Engineer: The starting design is a helical minibinder of 92 residues: SKEAVEEFKYELYDAFEEAIDKLRDENNGEITPKELVVALLEELGLPEVAEEVKEDSEAENMSDEDLVKAAIEAIAAQKGPELAAEVAEELQ

Its target is a 4-vinyl reductase 4VR domain-containing protein from Gammaproteobacteria: MPKKASDIFNETNYVFGSKGDFKDAFPEIQEMSINVTELESLIWMKEQAAHYLTVDYPGGEYIDCTNPSCDGGGFSMGNILRGAVNGKEEEIEKSITCQGAETSGRRCMHAFKVNGSIKYRA

Predicted starting complex, target first:
Amino acid sequence: MPKKASDIFNETNYVFGSKGDFKDAFPEIQEMSINVTELESLIWMKEQAAHYLTVDYPGGEYIDCTNPSCDGGGFSMGNILRGAVNGKEEEIEKSITCQGAETSGRRCMHAFKVNGSIKYRA
Amino acid sequence: SKEAVEEFKYELYDAFEEAIDKLRDENNGEITPKELVVALLEELGLPEVAEEVKEDSEAENMSDEDLVKAAIEAIAAQKGPELAAEVAEELQ
């Protein structure tokens, strides 16, 4: 299988995603309930995978795509959370494309819908 | 036919890839369904329809899935009723 976004990131950078690391990276977030749905594309919208993120189980900086032919695939969930904190967004509804490319030469068409809510500390 | 739907699918993916390239420069990969539909229509030579979608307040009341499906079906209808029917079945 080709490397995914999280593999590339881990080789070059620290990742958040353990319980301790998440609270250090996002001290502003008291609670969150976020669904991440991976789709075959934003055109056909056939679900490929799903993730549920909370402050106790936040995952890592990147969420990888499931396309077996995609190299570097995934997207930065960390960037979405940083943007939400900066804007103090309590409701998240985002669509984002996979950052990777297929070994065939085509762009990876997989995409992610990120929907949920965040409760910030006072 | 199945081959015609597949070729249409590749045409949409090519247009989608172009739309993604444009929007990545502006939005860091983040794309709303309305932006996607507008960009696809522009890439496929339907800029007047794209402008109508931009201005259409009823599009804001549609779910993302319904908006994209409606746009794809409209594009397929430009190519003929048989393709439109086959594409509609694929989008179920």

How does the binder sit?

Analyst: It has no dependable placement on the target. Every structure and binding effect here is a computational judgement, not a measurement.

Engineer: Is the binder variant Glu17→Gln/Ile31→Thr a weaker or stronger partner?

Analyst: Weaker, by prediction. These replacements remove a charge from helix 1 and make a loop residue more polar. Neither design settles into a pose, so contacts offer no explanation.

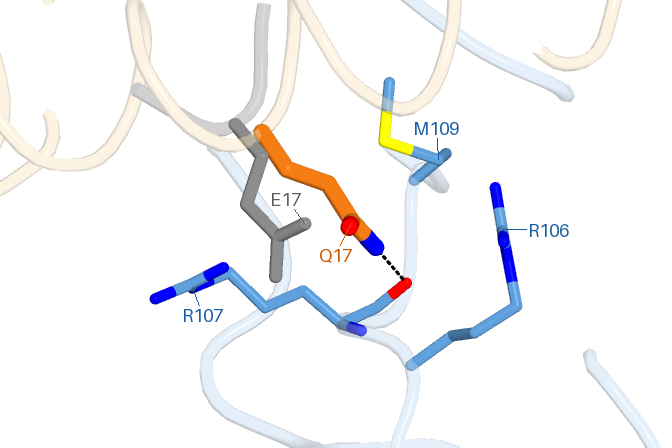
Glu17→Gln near target Arg106, Arg107 and Met109, with the old side chain gray, the new one orange and target residues blue. Dashes in these pictures mark polar contacts in a single prediction; the discussion ignores those that don't recur across predictions.

Engineer: Does Glu17→Leu/Glu65→Tyr bind more tightly than the start?

Analyst: No, predicted binding is weaker. Trading acids in helices 1 and 5 for greasier side chains leaves the placement unresolved.

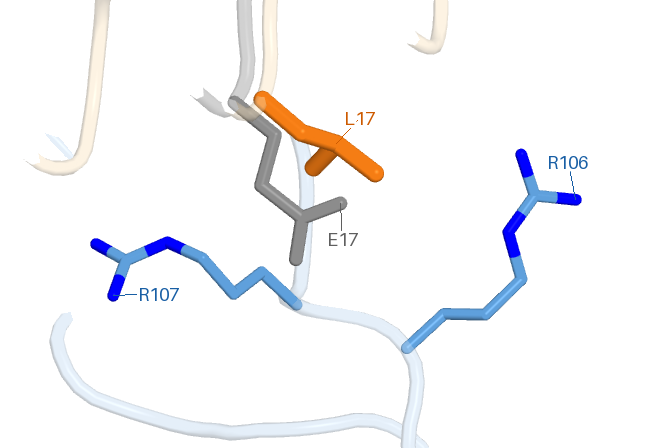
Glu17→Leu near target Arg106 and Arg107.

Engineer: Is Tyr13→Ala/Glu65→Asp bad news?

Analyst: Yes, binding is expected to weaken. Both side chains shrink, and there is still no reliable interface to interpret.

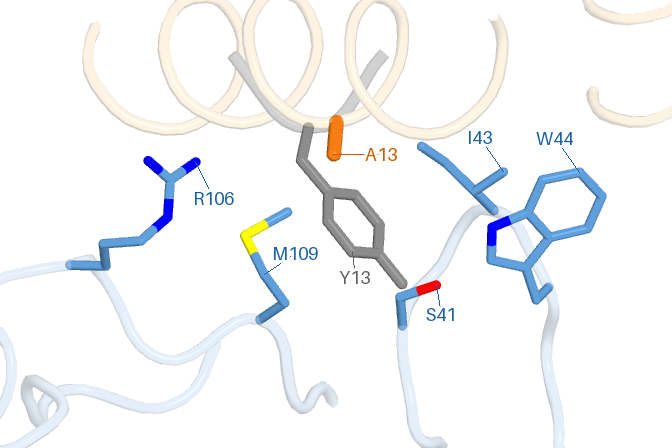
Tyr13→Ala near target Ile43, Trp44, Arg106 and Met109.

Engineer: Does Arg24→Gln/Leu36→Gln compromise binding?

Analyst: No, it roughly matches the start in the predictions. Contacts do appear: Gln24 in helix 1 hydrogen-bonds to target Arg107, while Gln36 in helix 2 rests against target Leu42 and bonds to its backbone. They bring no clear gain, so the start remains the current lead.

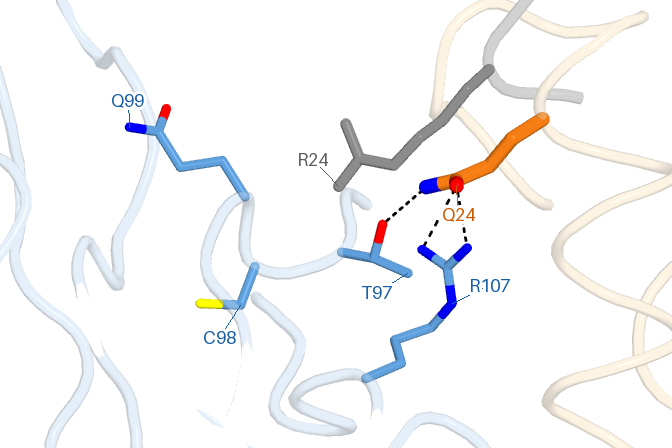
Arg24→Gln near target Thr97, Gln99 and Arg107.

Engineer: Is Tyr13→Asn/Asn28→His a weaker or stronger partner?

Analyst: Apparently neither, as modelled. Asn13 hydrogen-bonds to target Trp44, while His28, in a loop, finds no lasting partner.

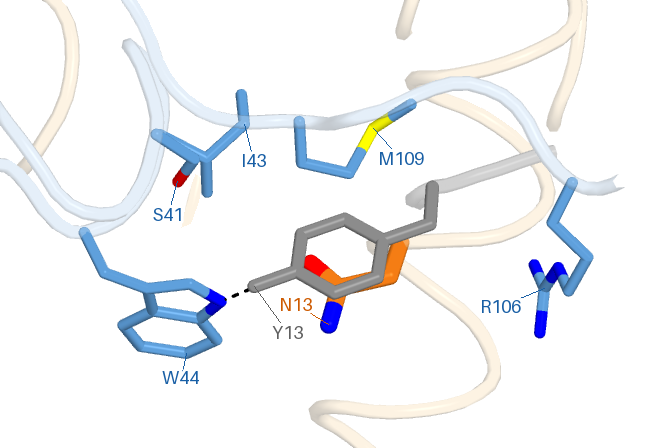
Tyr13→Asn near target Ile43, Trp44 and Arg106.

Engineer: Does Tyr13→Arg/Phe16→Met bind more tightly?

Analyst: Yes, it is predicted to, and it becomes the current lead. Helix 1 now has a defined seat. Arg13 forms a salt bridge with target Glu102, bonds to the backbone of target Arg107, and lies against target Met109 and Arg106, despite the latter's like charge. Flexible, nonpolar Met16 nestles against target Ile43 and Met109. Either replacement, or both, could be responsible.

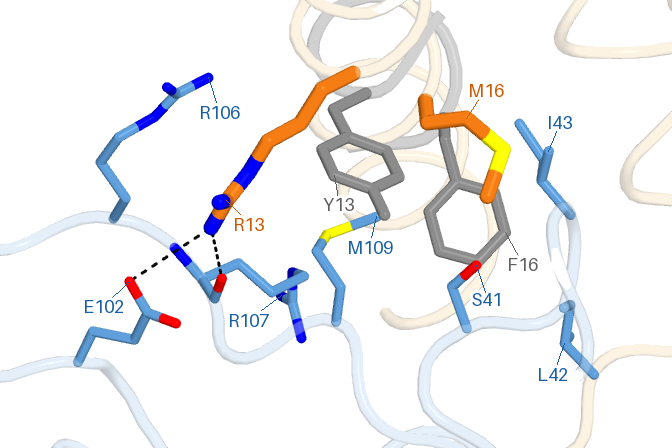
Tyr13→Arg/Phe16→Met with target Ile43, Glu102, Arg106, Arg107 and Met109.

Engineer: Is Arg13→Lys/Met16→Phe bad news?

Analyst: Yes, predicted binding falls and the pose becomes uncertain. Lysine keeps the charge but lacks arginine's broad hydrogen-bonding head, and the restored phenylalanine is stiffer than methionine. Positive charge at 13 seems insufficient, at least alongside Phe16.

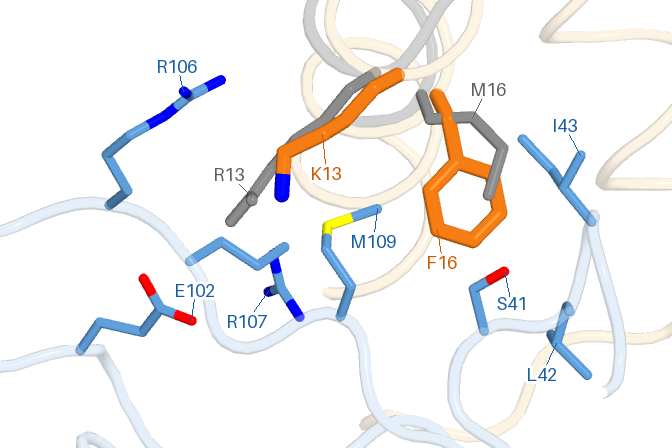
Arg13→Lys/Met16→Phe near target Ile43, Glu102, Arg107 and Met109.

Engineer: Does Leu12→Gln/Arg13→Gln compromise binding?

Analyst: Yes, in the model it does, and no reliable placement remains. Leu12 in helix 1 covers target Ile43 in the current lead, a job polar glutamine probably does poorly. Arg13's salt bridge goes too, so the cause is ambiguous.

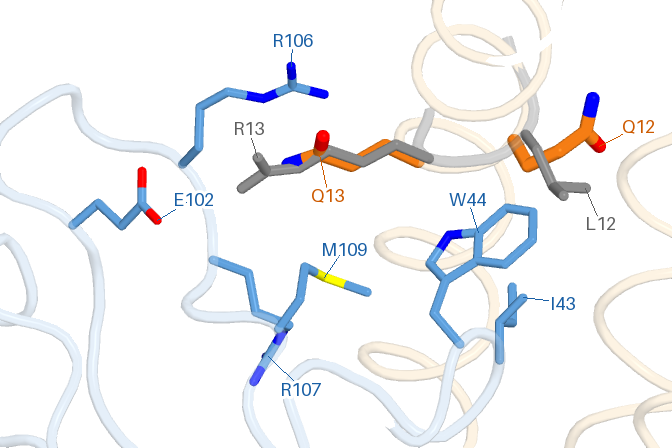
Leu12→Gln/Arg13→Gln near target Ile43, Trp44, Glu102 and Arg106.

Engineer: Is Gly29→Thr/Asp64→Ile a weaker or stronger partner?

Analyst: Far stronger, the predictions say, and both replacements carry forward. In the loop, Thr29 keeps glycine's backbone pairing with target Thr97, adds a hydrogen bond to that residue and touches target Gln99. In helix 5, Asp64 has a salt bridge with target Lys113 but sits near the like charge of target Glu93. Ile64 instead meets target Leu42 and Met45, plausibly extending the hydrophobic interface. Binder Leu12 also gains target Trp44, and binder Met16 gains target Leu42.

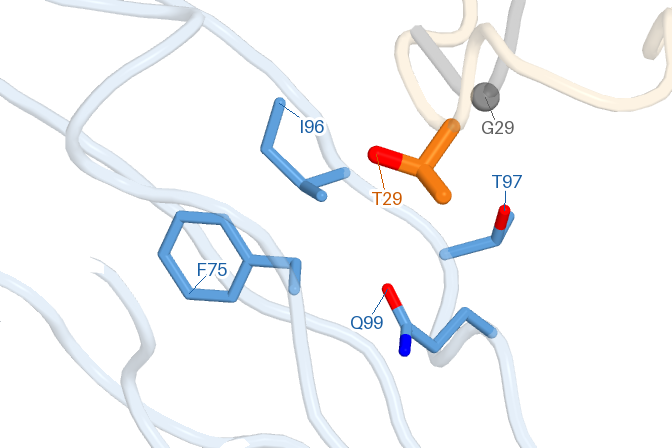
Gly29→Thr beside target Ile96, Thr97 and Gln99.

Engineer: Does Arg13→Asn/Ile64→Leu bind more tightly?

Analyst: No, computed binding is far weaker, and the pose is lost. Asparagine may be too short to reach the target's Arg107 backbone and Met109 as arginine does. Leucine stays hydrophobic but branches differently, which might spoil the fit against target Leu42 and Met45.

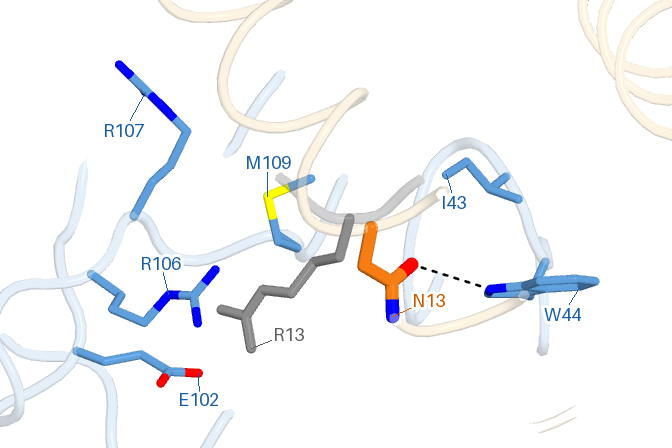
Arg13→Asn near target Arg106, Arg107 and Met109.

Engineer: Is Arg24→Tyr/Glu65→Ala bad news?

Analyst: Yes, very bad for predicted binding. Arg24 hydrogen-bonds to target Thr97 and the backbone of target Cys98, whereas Tyr24 only leans on target Arg107. Ala65 still touches target Met45 but gives up glutamate's salt bridge with target Lys113. Binder Thr29 also loses target Gln99. Shedding polar links at both sites probably contributes.

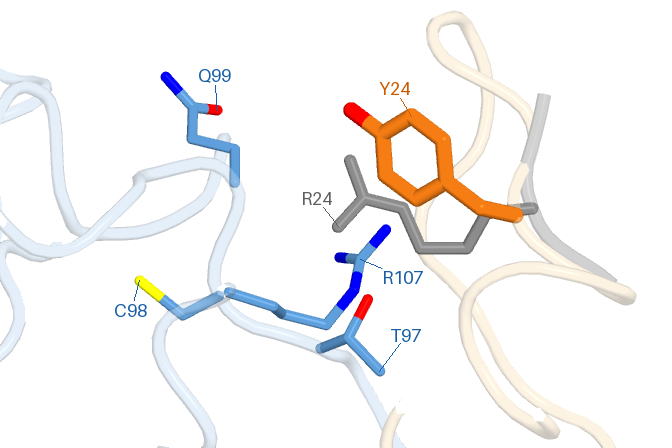
Arg24→Tyr near target Thr97, Cys98 and Arg107.

Engineer: Does Tyr10→Glu/Arg24→Asn compromise binding?

Analyst: No, it is a predicted improvement and becomes the current lead. Tyr10 in helix 1 has no consistent partner, but Glu10 forms a salt bridge with target Arg106. Asn24 makes fewer contacts than arginine, yet keeps a hydrogen bond to target Thr97 and removes a positive charge beside target Arg107. Both changes seem suited to this arginine-bearing loop.

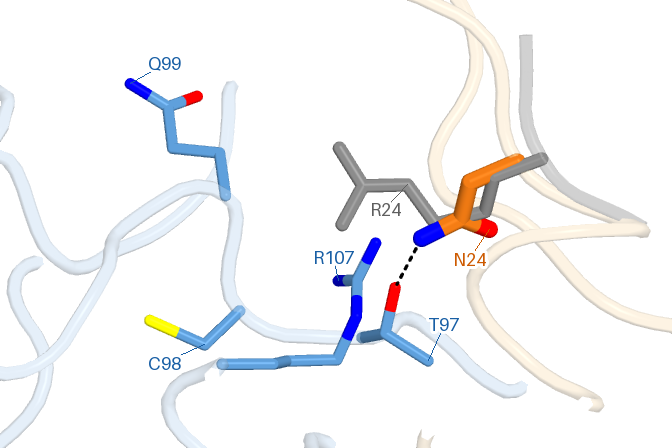
Arg24→Asn beside target Thr97, Cys98 and Arg107.

Engineer: Is Thr29→Gln/Val87→Ile a weaker or stronger partner?

Analyst: Stronger, as computed, so it takes over as the current lead. Gln29 makes the same contacts as threonine with target Thr97 and Gln99, and position 87 in helix 6 stays clear of the target. Binder Glu90 newly touches target Trp44, but the contacts do not really explain the gain.

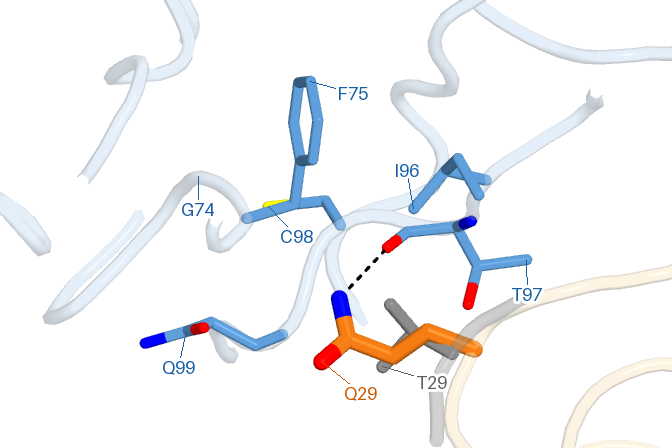
Thr29→Gln beside target Thr97, Cys98 and Gln99.

Engineer: Does Glu17→Arg/Ile72→Leu bind more tightly?

Analyst: No, binding is expected to be far weaker. Glu17 forms a salt bridge with target Arg106 and bonds to the backbone of target Arg107. Arg17 loses both and puts like charges together, a likely penalty. Binder Arg13 loses touch with target Arg106 too. In helix 5, Leu72 only grazes target Ile43, which isoleucine lies firmly against.

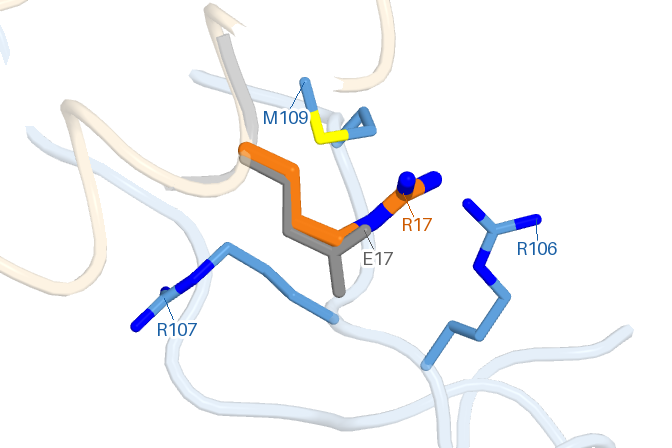
Glu17→Arg facing target Arg106, Arg107 and Met109.

Engineer: Is Leu12→Lys/Ile64→Gly bad news?

Analyst: Yes, the predicted loss is large, with no trustworthy pose left. Leu12 covers target Ile43 and Trp44, and Ile64 covers target Leu42 and Met45. A charge at one position and no side chain at the other presumably undo the grip on that hydrophobic loop. Glycine may also loosen helix 5.

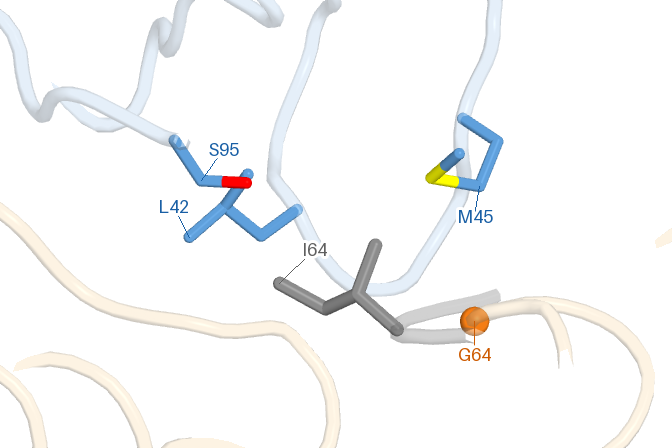
Ile64→Gly near target Leu42 and Met45.

Engineer: Does Leu36→Phe/Glu65→Val compromise binding?

Analyst: Yes, severely in the predictions. Phe36 still meets target Leu42, Val65 still meets target Met45, and binder Val68 gains target Ile43. However, binder Met16 and Ile64 both lose target Leu42, and binder Glu17 loses its bond to the backbone of target Arg107. The new shapes may shift their neighbours, so added hydrophobicity need not help.

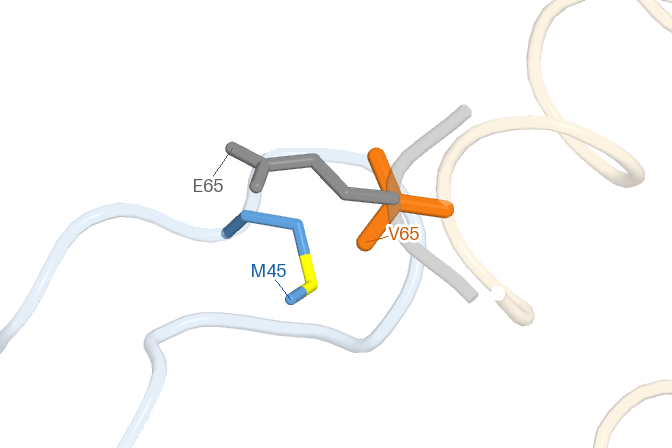
Glu65→Val beside target Met45.

Engineer: Is Glu17→Asn/Leu91→Arg a weaker or stronger partner?

Analyst: Weaker, according to the model. Short, neutral Asn17 still touches target Arg107 but loses the bond to its backbone, the salt bridge with target Arg106 and contact with target Met109. In helix 6, Arg91 stays against target Trp44, as leucine does, and adds a bond to the backbone of target Ile43, while binder Glu90 loses that tryptophan. The new bond apparently cannot offset the losses.

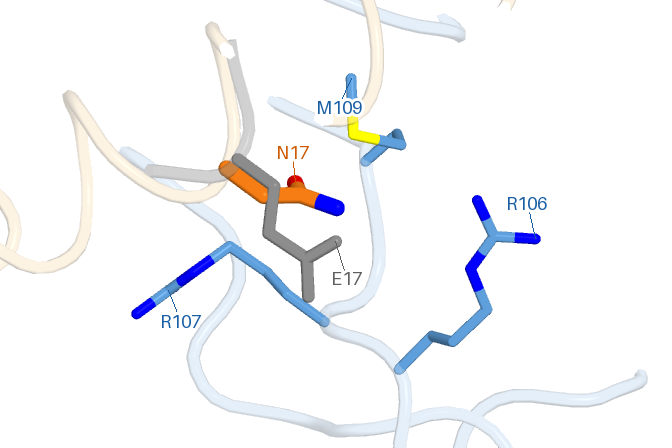
Glu17→Asn near target Arg106, Arg107 and Met109.

Engineer: Does Lys9→Val/Gln29→Gly bind more tightly?

Analyst: No, predicted binding is weaker. Val9 in helix 1 keeps lysine's contact with target Trp44, but binder Leu12 loses it. Gly29 retains its backbone bonds to target Thr97, yet has no side chain to bond there or touch target Gln99. New bonds from binder Asn28 to target Ser76 and Gln99 do not seem to compensate.

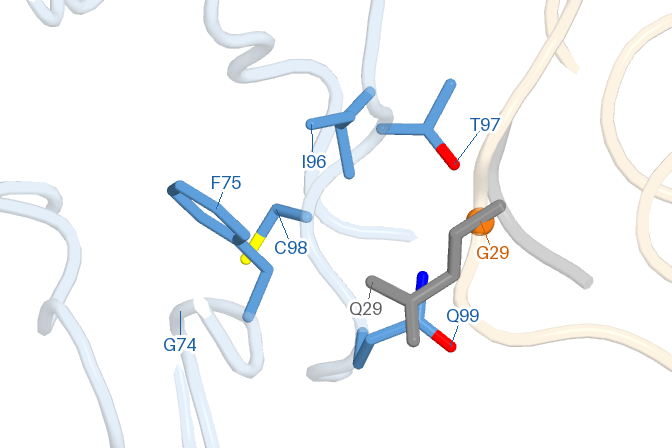
Gln29→Gly beside target Thr97 and Gln99.

Engineer: Which design comes out best overall?

Analyst: The one carrying Tyr10→Glu/Tyr13→Arg/Phe16→Met/Arg24→Asn/Gly29→Gln/Asp64→Ile/Val87→Ile. It has a confidently modelled interface and is predicted to bind far better than the start.

Its sequence is: SKEAVEEFKEELRDAMEEAIDKLNDENNQEITPKELVVALLEELGLPEVAEEVKEDSEAENMSIEDLVKAAIEAIAAQKGPELAAEIAEELQ

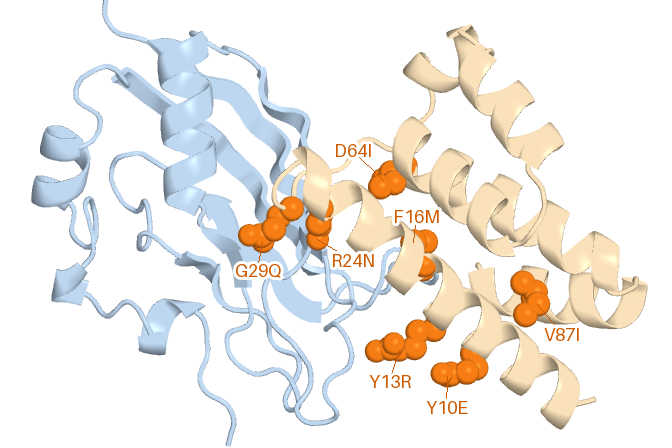
The final complex, with the target pale blue, the binder pale orange and side chains that differ from the start as orange spheres.

Engineer: What does this target want from a binder?

Analyst: The predictions favor covering three areas, though paired replacements leave each residue's share uncertain. First, the target's loop from Leu42 to Met45 takes well-fitting nonpolar side chains: binder Leu12, Met16, Leu36, Ile64, Val68, Ile72 and Leu91.

Second, target Arg106 and Arg107 take acids along helix 1: binder Glu10, Asp14, Glu17 and Asp21. Binder Arg13 is the favored exception, reaching the target's Arg107 backbone and Met109.

Third, the target strand from Lys94 to Thr97 takes backbone pairing from binder Gln29 and Ile31, a salt bridge from binder Glu30, and a hydrogen bond from small, neutral Asn24.

The predictions argue against giving up the binder's Glu17 or Arg13, putting polar residues at 12, aromatics at 24 or 36, or glycine at 29 or 64. Even isoleucine-to-leucine replacements at 64 and 72 appear in variants predicted to be far weaker, so shape probably matters as much as hydrophobicity.